Designing a minibinder against the UPF0311 protein DKG75_13230

A phenylalanine sits on a short helix of our target, the bacterial UPF0311 protein DKG75_13230, beside a loop of glycine, serine and leucine. Against this site and its neighbouring strands we set a 69-residue binder with two helices. Every structure and outcome here is computed, and none has been measured in a laboratory.

The target sequence: MLPYSSEFAFSYTVALAPPDVVGPGPGGIRLNFRLLGGEFAGPRLKGTVLPGGTDFVTLRSDGVLDIDVRGLLKTEDGAVIDIAYKGVIDAGPDAYAGFLAGSLPAALLVRAAPRLTAAHPDYLWLNRLQFYSIGRAVPQDLKAEFDVYALV

The starting binder: KKKKKKRKKEILKELERAKRNYRQRVARAIREAEESGGDDDEVQAELLRMWRYFMEMYFSLLFELKEAD

The two are predicted to dock like this:
Amino acid sequence: MLPYSSEFAFSYTVALAPPDVVGPGPGGIRLNFRLLGGEFAGPRLKGTVLPGGTDFVTLRSDGVLDIDVRGLLKTEDGAVIDIAYKGVIDAGPDAYAGFLAGSLPAALLVRAAPRLTAAHPDYLWLNRLQFYSIGRAVPQDLKAEFDVYALV
Amino acid sequence: KKKKKKRKKEILKELERAKRNYRQRVARAIREAEESGGDDDEVQAELLRMWRYFMEMYFSLLFELKEAD
Repeated sequence: MLPYSSEFAFSYTVALAPPDVVGPGPGGIRLNFRLLGGEFAGPRLKGTVLPGGTDFVTLRSDGVLDIDVRGLLKTEDGAVIDIAYKGVIDAGPDAYAGFLAGSLPAALLVRAAPRLTAAHPDYLWLNRLQFYSIGRAVPQDLKAEFDVYALV
Repeated sequence: KKKKKKRKKEILKELERAKRNYRQRVARAIREAEESGGDDDEVQAELLRMWRYFMEMYFSLLFELKEAD
């Protein structure tokens, strides 16, 4: 068994616009949520989530939500860091039919694998690590929050 | 504060009305399609248009509700 550990990197919150509704496609129902901004903080970096990113969400017929997020973080000392992640939300086998019937999920647990890209010298270490995150979203709140860990 | 609380209450009523109306319209459309033997592609297209309108309206109301807090 290969050894590993988990090191807390940062938490963040993000506000979302109402979705741009694409609708049912070959892979499921597509809804895109623009990121309106937010904050992040951790032991080695903190700052804001910049507006302008997007979460490209697909609700699959098996009740899993695929998320695909592109965004930017800005540290307090002015570094701009790219964050990109895919993840899944298991909303249960009835979620697809329920969604079409007007039933929205109450709370969603997100599991994702962020990649971070930095050029500022103080943050180059982000480029060398694989991250994972646990998130929570409540559709009624139009926001999401995440805890991000490095796999070390 | 009083005006904000009144708007929030109005939005909540609209949310519940929107869900109820949507479900009733979908149920009717499905029943009518089954009774007439209509074109499955046309029925699906109509249901999708109804669903899209509902989703856009519902999330718009949720956003307005959040703004009212």

Replacements are always in the binder, and the residues they touch are the target's. Each mutant is built on, and compared with, the best design so far, which we call the working design.

1. R23, on the binder's first helix, hydrogen-bonds to the backbone of the target's A101 and G102. After R to Y at position 23, does predicted binding go down? Yes, it does, and the mutant has no reliable placement on the target. A flexible arginine can probably reach backbone oxygens that a stiff tyrosine cannot. We keep the starting design.

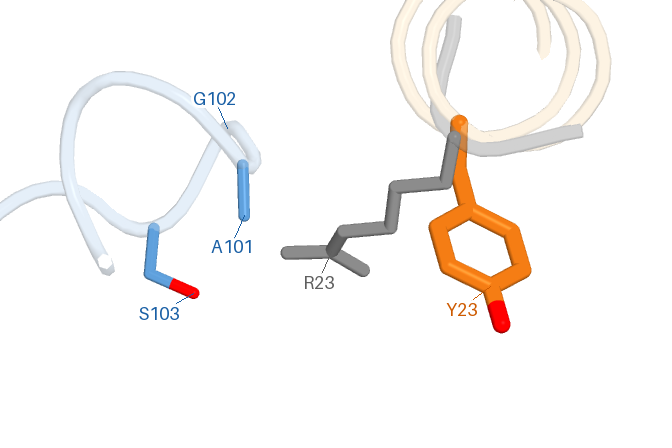
R to Y at position 23 near A101, G102 and S103, with the old side chain gray, the new one orange and the target's residues blue. In every panel, a dashed line is a polar contact in that particular model; the text follows the consensus of the predictions, so the two can differ.

2. Y58, on the second helix, rests against L104. Suppose we swap Y to I at position 58: would that be an upgrade? No, the prediction is a downgrade, again without a trustworthy pose. Isoleucine is shorter and less at home in a helix, and either could matter. Tyrosine stays.

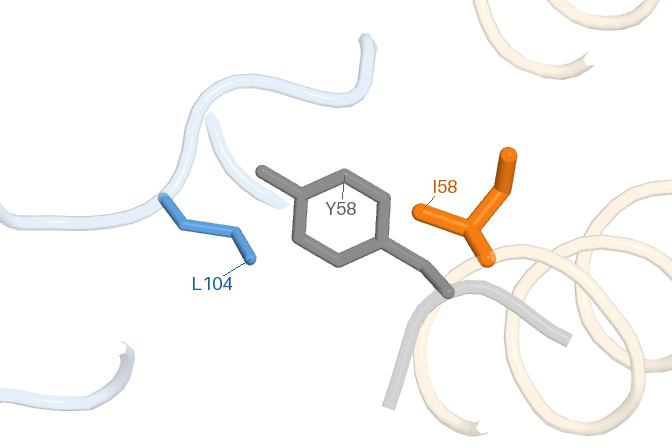
Y to I at position 58, beside the target's L104.

3. The binder's Y22 lies over L100, A101 and G102 and hydrogen-bonds to the L100 backbone, while its F54 touches G102. Would a mutant with Y to H at position 22 and F to L at position 54 outcompete the working design? No, it is predicted to lose, and its position is uncertain. Smaller side chains may cover this turn poorly, though we cannot divide the blame. Both are dropped.

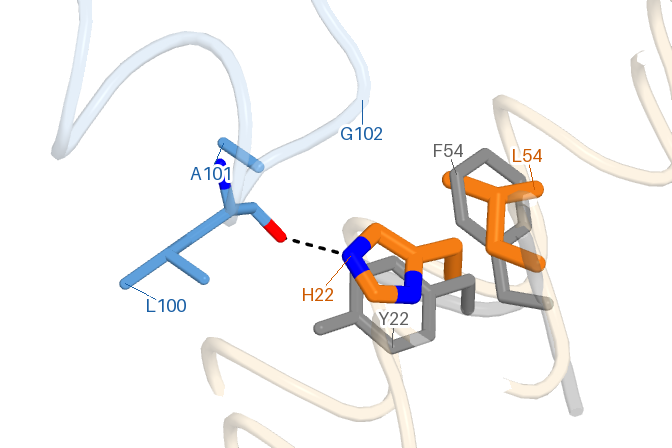
Y to H at position 22 and F to L at position 54, with L100, A101 and G102.

4. M55, midway along the second helix, touches F99 and L104. Following M to W at position 55, how does the binder compare? It is predicted to bind better. The tryptophan spreads across F99, G102, S103 and L104 and hydrogen-bonds to the F99 backbone. Nearby, the binder's F59 trades L142 for L104, its Y58 leaves L104, and its R23 lets go of G102. A broad ring with an NH donor seems to repay those losses, and this becomes the working design.

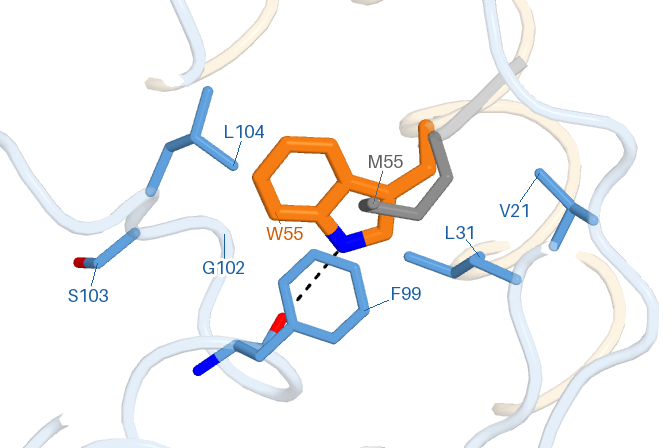
M to W at position 55, among V21, F99, G102, S103 and L104.

5. The binder's L12 has no lasting contact with the target, while its R52 hydrogen-bonds to the backbone of V21 and V22. Do L to R at position 12 and R to Q at position 52 weaken or strengthen the association? They strengthen it in the prediction. R12 stays clear, and Q52 both bonds to V21 and lies against it. A compact amide may suit this strand edge, but neither replacement is tested alone. We carry both forward.

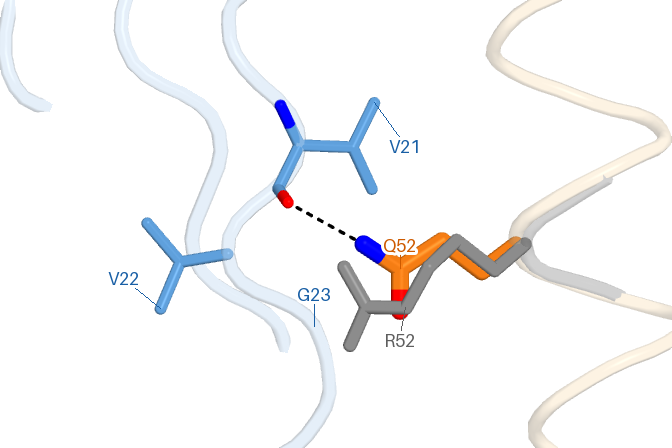
R to Q at position 52, alongside V21, V22 and G23.

6. In the binder, L48 touches P24, W55 covers F99 and the adjoining loop, L62 touches Q140, and K66 grazes D141 and L142. Take L to V at position 48, W to F at position 55, L to E at position 62 and K to E at position 66: does predicted binding fall? Yes, and the binder docks differently, with V48 at D141 and L142, and E62 at P24. F55 covers the same patch but cannot make the hydrogen bond. That loss or the new negative charges could contribute, and we keep none of the four.

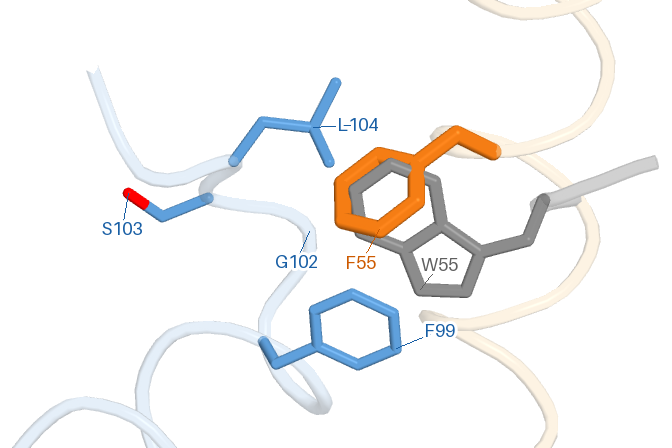
W to F at position 55, with F99, G102, S103 and L104.

7. The binder's W51 sits among V21, G23, P24, I29, F99 and L100, hydrogen-bonding to the F99 backbone. Would W to F at position 51 be an upgrade? Yes, a predicted upgrade. Phenylalanine gives up the bond but touches the same residues. Elsewhere in the binder, Q52 gains a bond to V22, F59 gains P18 and F33, and L48 slips off P24. Perhaps the smaller ring seats the helix better, while W55 still serves the F99 backbone. This is our new working design.

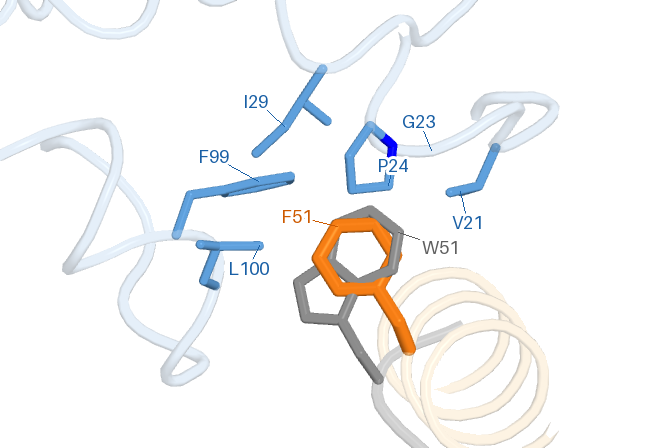
W to F at position 51, surrounded by V21, G23, P24, I29, F99 and L100.

8. The binder's N21 and M57, one on each helix, make no sustained contact. Would N to D at position 21 with M to Y at position 57 outcompete the working design? Probably not, as they are predicted to be evenly matched. The new side chains do not engage the target either, which likely explains the tie. We leave them behind.

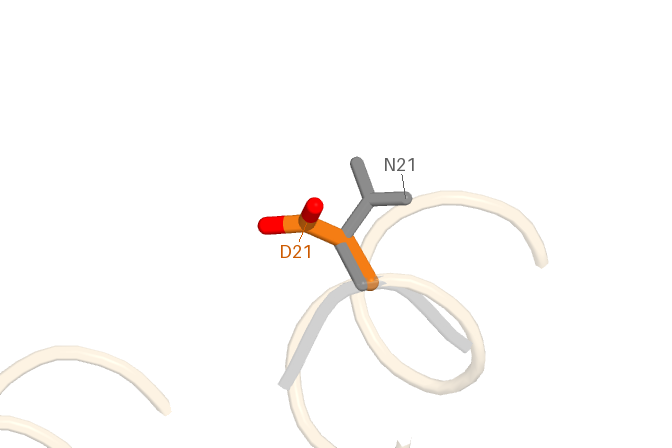
N to D at position 21, with no target residue close enough to draw.

9. The binder's F54 lies against G102, which has no side chain to keep a ring off the backbone. How does the binder fare following F to W at position 54? Its predicted binding is worse. Tryptophan still touches only G102. The binder's K19 picks up a hydrogen bond to S103, while its R23 loses one there and leans on A101. The extra bulk may disturb its neighbours, though the contacts do not settle the matter. Phenylalanine stays.

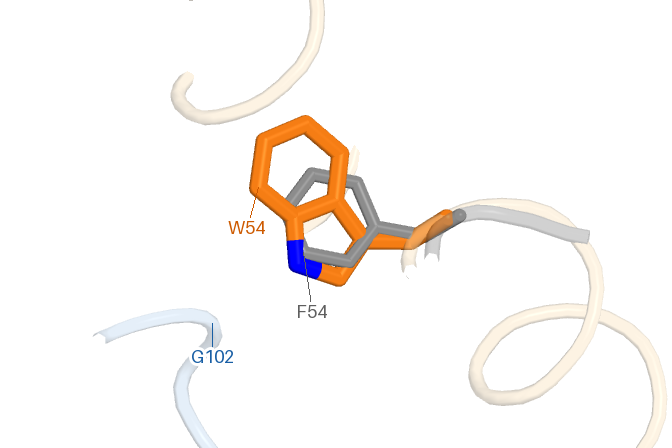
F to W at position 54, against the target's G102.

10. The binder's K3 and D69 have no regular contacts, its E56 touches V21, and its K66 brushes A15, L16, D141 and L142. Do K to E at position 3, E to T at position 56, K to R at position 66 and D to N at position 69 weaken or strengthen the association? They are predicted to strengthen it. R66 hydrogen-bonds to the backbone of L16 and L142, T56 only skims V21, and W55 now reaches V21, while E3 and N69 stay clear. Arginine's forked tip plausibly bridges two strands, but the credit belongs to the group. All four enter the working design.

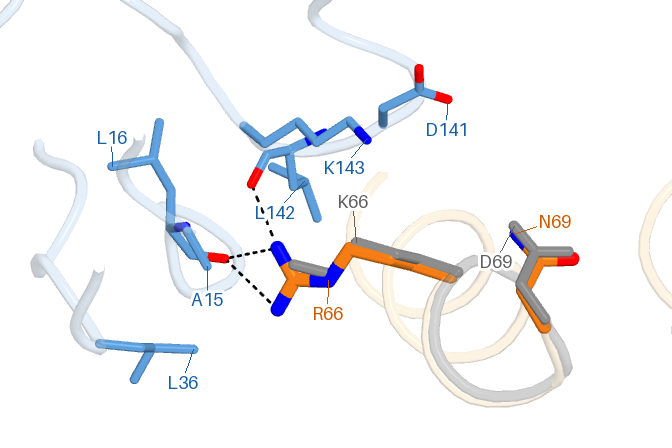
K to R at position 66 and D to N at position 69, with A15, L16, D141 and L142.

11. On the second helix, D40 is off the interface and S60 just grazes P18. After D to P at position 40 and S to A at position 60, does predicted binding drop? No, it stays level. P40 remains apart and A60 grazes P18 as before, so the target probably meets much the same surface. The working design stands.

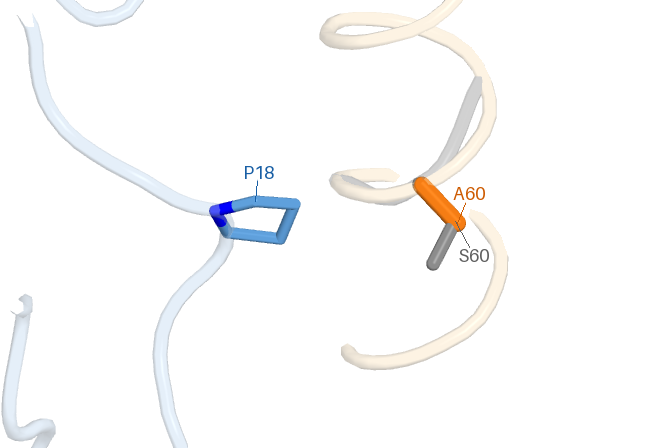
S to A at position 60, near the target's P18.

12. The binder's R66 bonds to the backbone of L16 and L142. Suppose we swap R to F at position 66: is that an upgrade? No, it is a large predicted downgrade. The ring rests on D141 and makes neither hydrogen bond. This lone replacement suggests that the spot needs a donor, which phenylalanine's side chain lacks. Arginine stays.

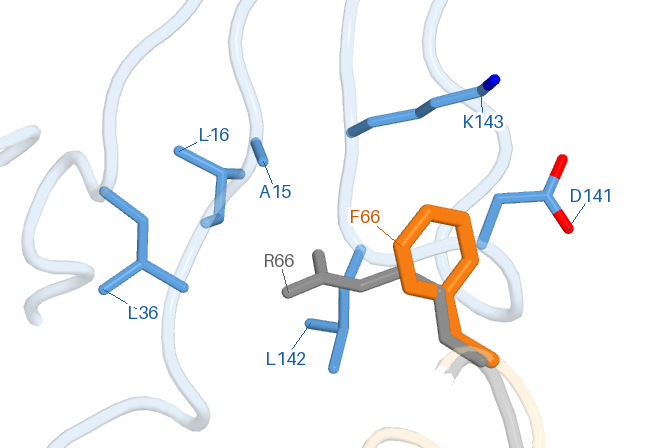
R to F at position 66, with L16, D141, L142 and K143.

13. K6 and R31, on the first helix, have no persistent target contacts. Would K to R at position 6 with R to K at position 31 outcompete the working design? Probably not, since the prediction is about even. Both preserve charge and remain off the interface, so there is presumably little to change. Neither is kept.

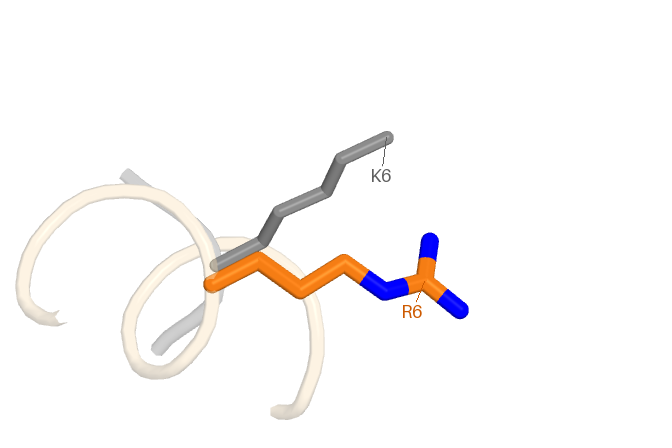
K to R at position 6, with no target residue nearby.

14. Like K6, the binder's M50 does not engage the target. Following K to R at position 6 and M to L at position 50, how does the binder compare? It is predicted to bind comparably. Neither new residue finds a contact, and leucine is likely a fair stand-in for methionine. The working design is unchanged.

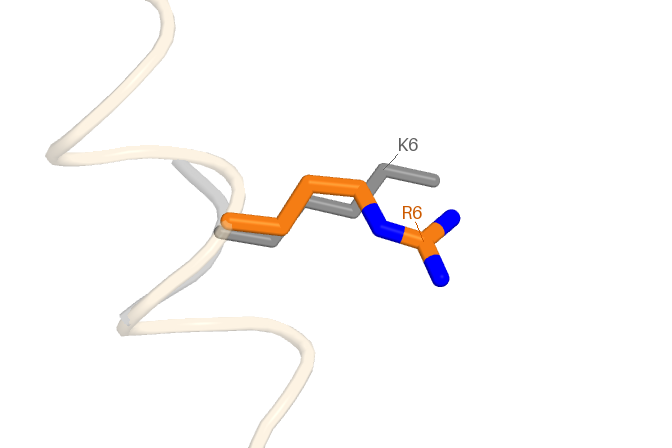
K to R at position 6, shown without target residues because none is close.

15. Q44, early in the second helix, has no steady partner on the target. Does Q to R at position 44 weaken or strengthen the association? It does neither in the prediction. Arginine finds no partner either, so the added charge seems to go unused. We keep glutamine.

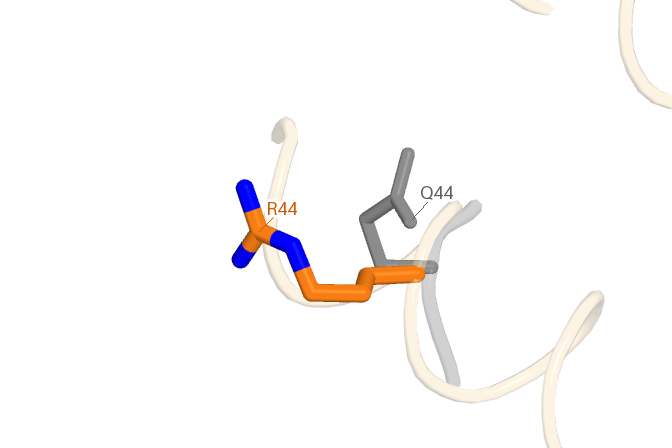
Q to R at position 44, with no target residue within drawing range.

16. The binder's L48 skims V22 through P24, W55 covers V21, F99 and the loop, S60 grazes P18, and L62 touches Q140. With L to Q at position 48, W to K at position 55, S to F at position 60 and L to T at position 62, does predicted binding go down? Yes, steeply, and no dependable pose emerges. A charge in place of the central ring is a natural suspect, although the other replacements may share the blame. All are discarded.

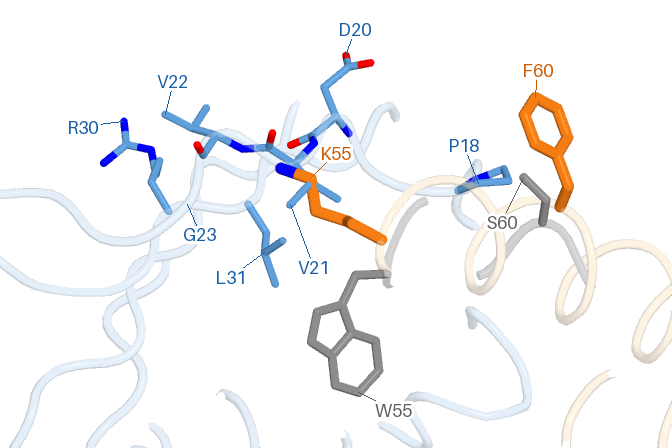
W to K at position 55 and S to F at position 60, with P18, D20, V21 and V22.

17. The binder's Y22 bonds to the L100 backbone, L48 skims P24, F51 fills the patch between V21 and F99, and L62 touches Q140. Would Y to F at position 22, L to N at position 48, F to N at position 51 and L to Q at position 62 be an upgrade? No, a predicted downgrade. F22 keeps contact but loses its bond, N48 touches P24, and Q62 stays on Q140. N51 bonds to the F99 backbone but loses the ring's packing. That looks a poor trade on a greasy patch, though it is not isolated. We keep none of them.

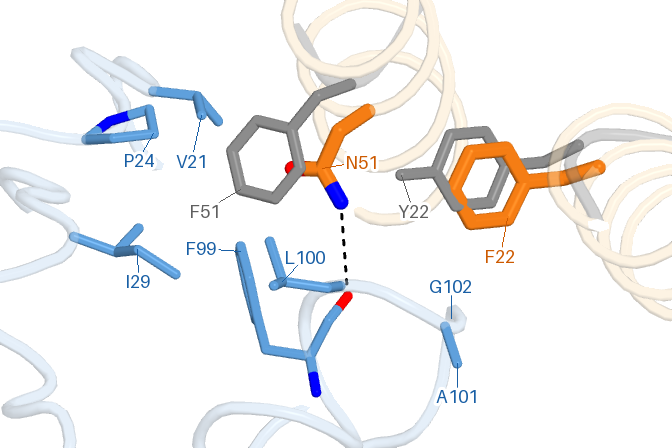
F to N at position 51 and Y to F at position 22, with V21, I29, F99 and L100.

18. The binder's T56 and Y58 brush V21 and L104 respectively, F59 nestles among P18, P19, F33, L104 and L142, and L62 touches Q140. Would T to R at position 56, Y to F at position 58, F to V at position 59 and L to V at position 62 outcompete the working design? No, this mutant is predicted to lose badly. The binder shifts to another pose, with F58 on V21 and G23, V59 on L100 and V62 on P24. Valine may be too small to anchor position 59, but we cannot single it out. The working design stands.

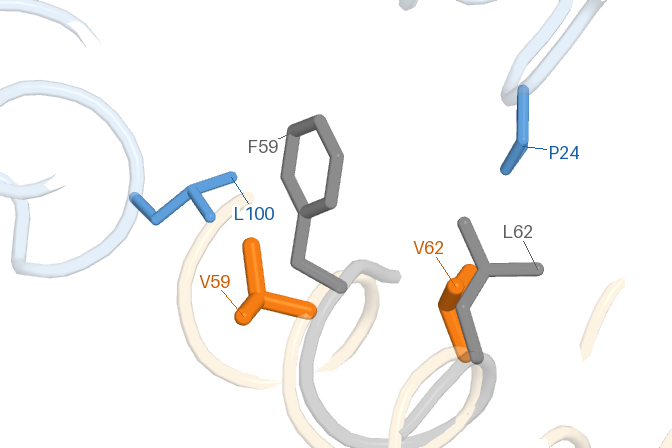
F to V at position 59 and L to V at position 62, with P24 and L100.

19. The binder's R66 links the backbones of L16 and L142. Following R to H at position 66, how does the binder compare? It is predicted to bind worse. Histidine settles on D141, as phenylalanine did, and makes neither bond. It can donate a hydrogen bond, so reach probably matters as well. We keep arginine.

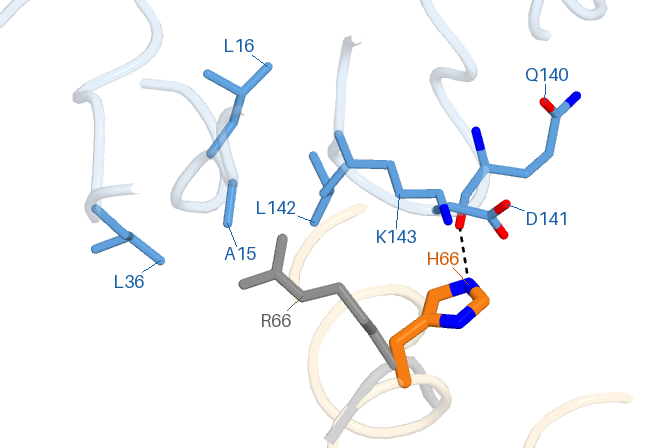
R to H at position 66, with L16, Q140, D141 and L142.

The best design overall is the mutant from paragraph 10, which also carries the replacements from paragraphs 4, 5 and 7. It is predicted to bind far better than the starting binder, with a confidently modelled interface.

The final binder: KKEKKKRKKEIRKELERAKRNYRQRVARAIREAEESGGDDDEVQAELLRMFQYFWTMYFSLLFELREAN

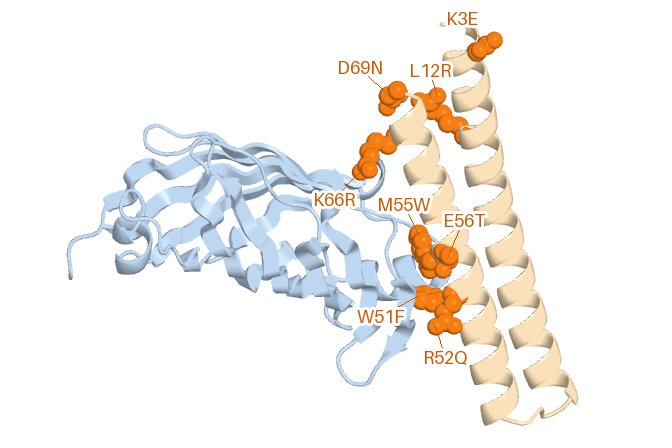
The whole final complex, with the target pale blue, the binder pale orange and the side chains that differ from the start as orange spheres.

So what does this target want? The predictions favor a row of aromatic side chains along the binder's second helix, each sized to its place. They prefer phenylalanine to tryptophan at position 51, between the target's V21, I29 and F99, and at position 54, against G102. At position 55 they favor tryptophan, which covers the loop and bonds to the F99 backbone. The binder's F59 and F63 continue the row over the target's P18 and L142, with L62 on Q140, though none of these is tested alone.

Around that row, the predictions favor side chains that hydrogen-bond to the target's backbone: Y22 to L100, R23 to A101, Q52 to V21 and V22, and R66 to L16 and L142. They argue against rings in place of either arginine, against isoleucine for the binder's Y58 and, less certainly, against small or polar residues at positions 51, 55 and 59. Replacements confined to positions away from the interface make little predicted difference.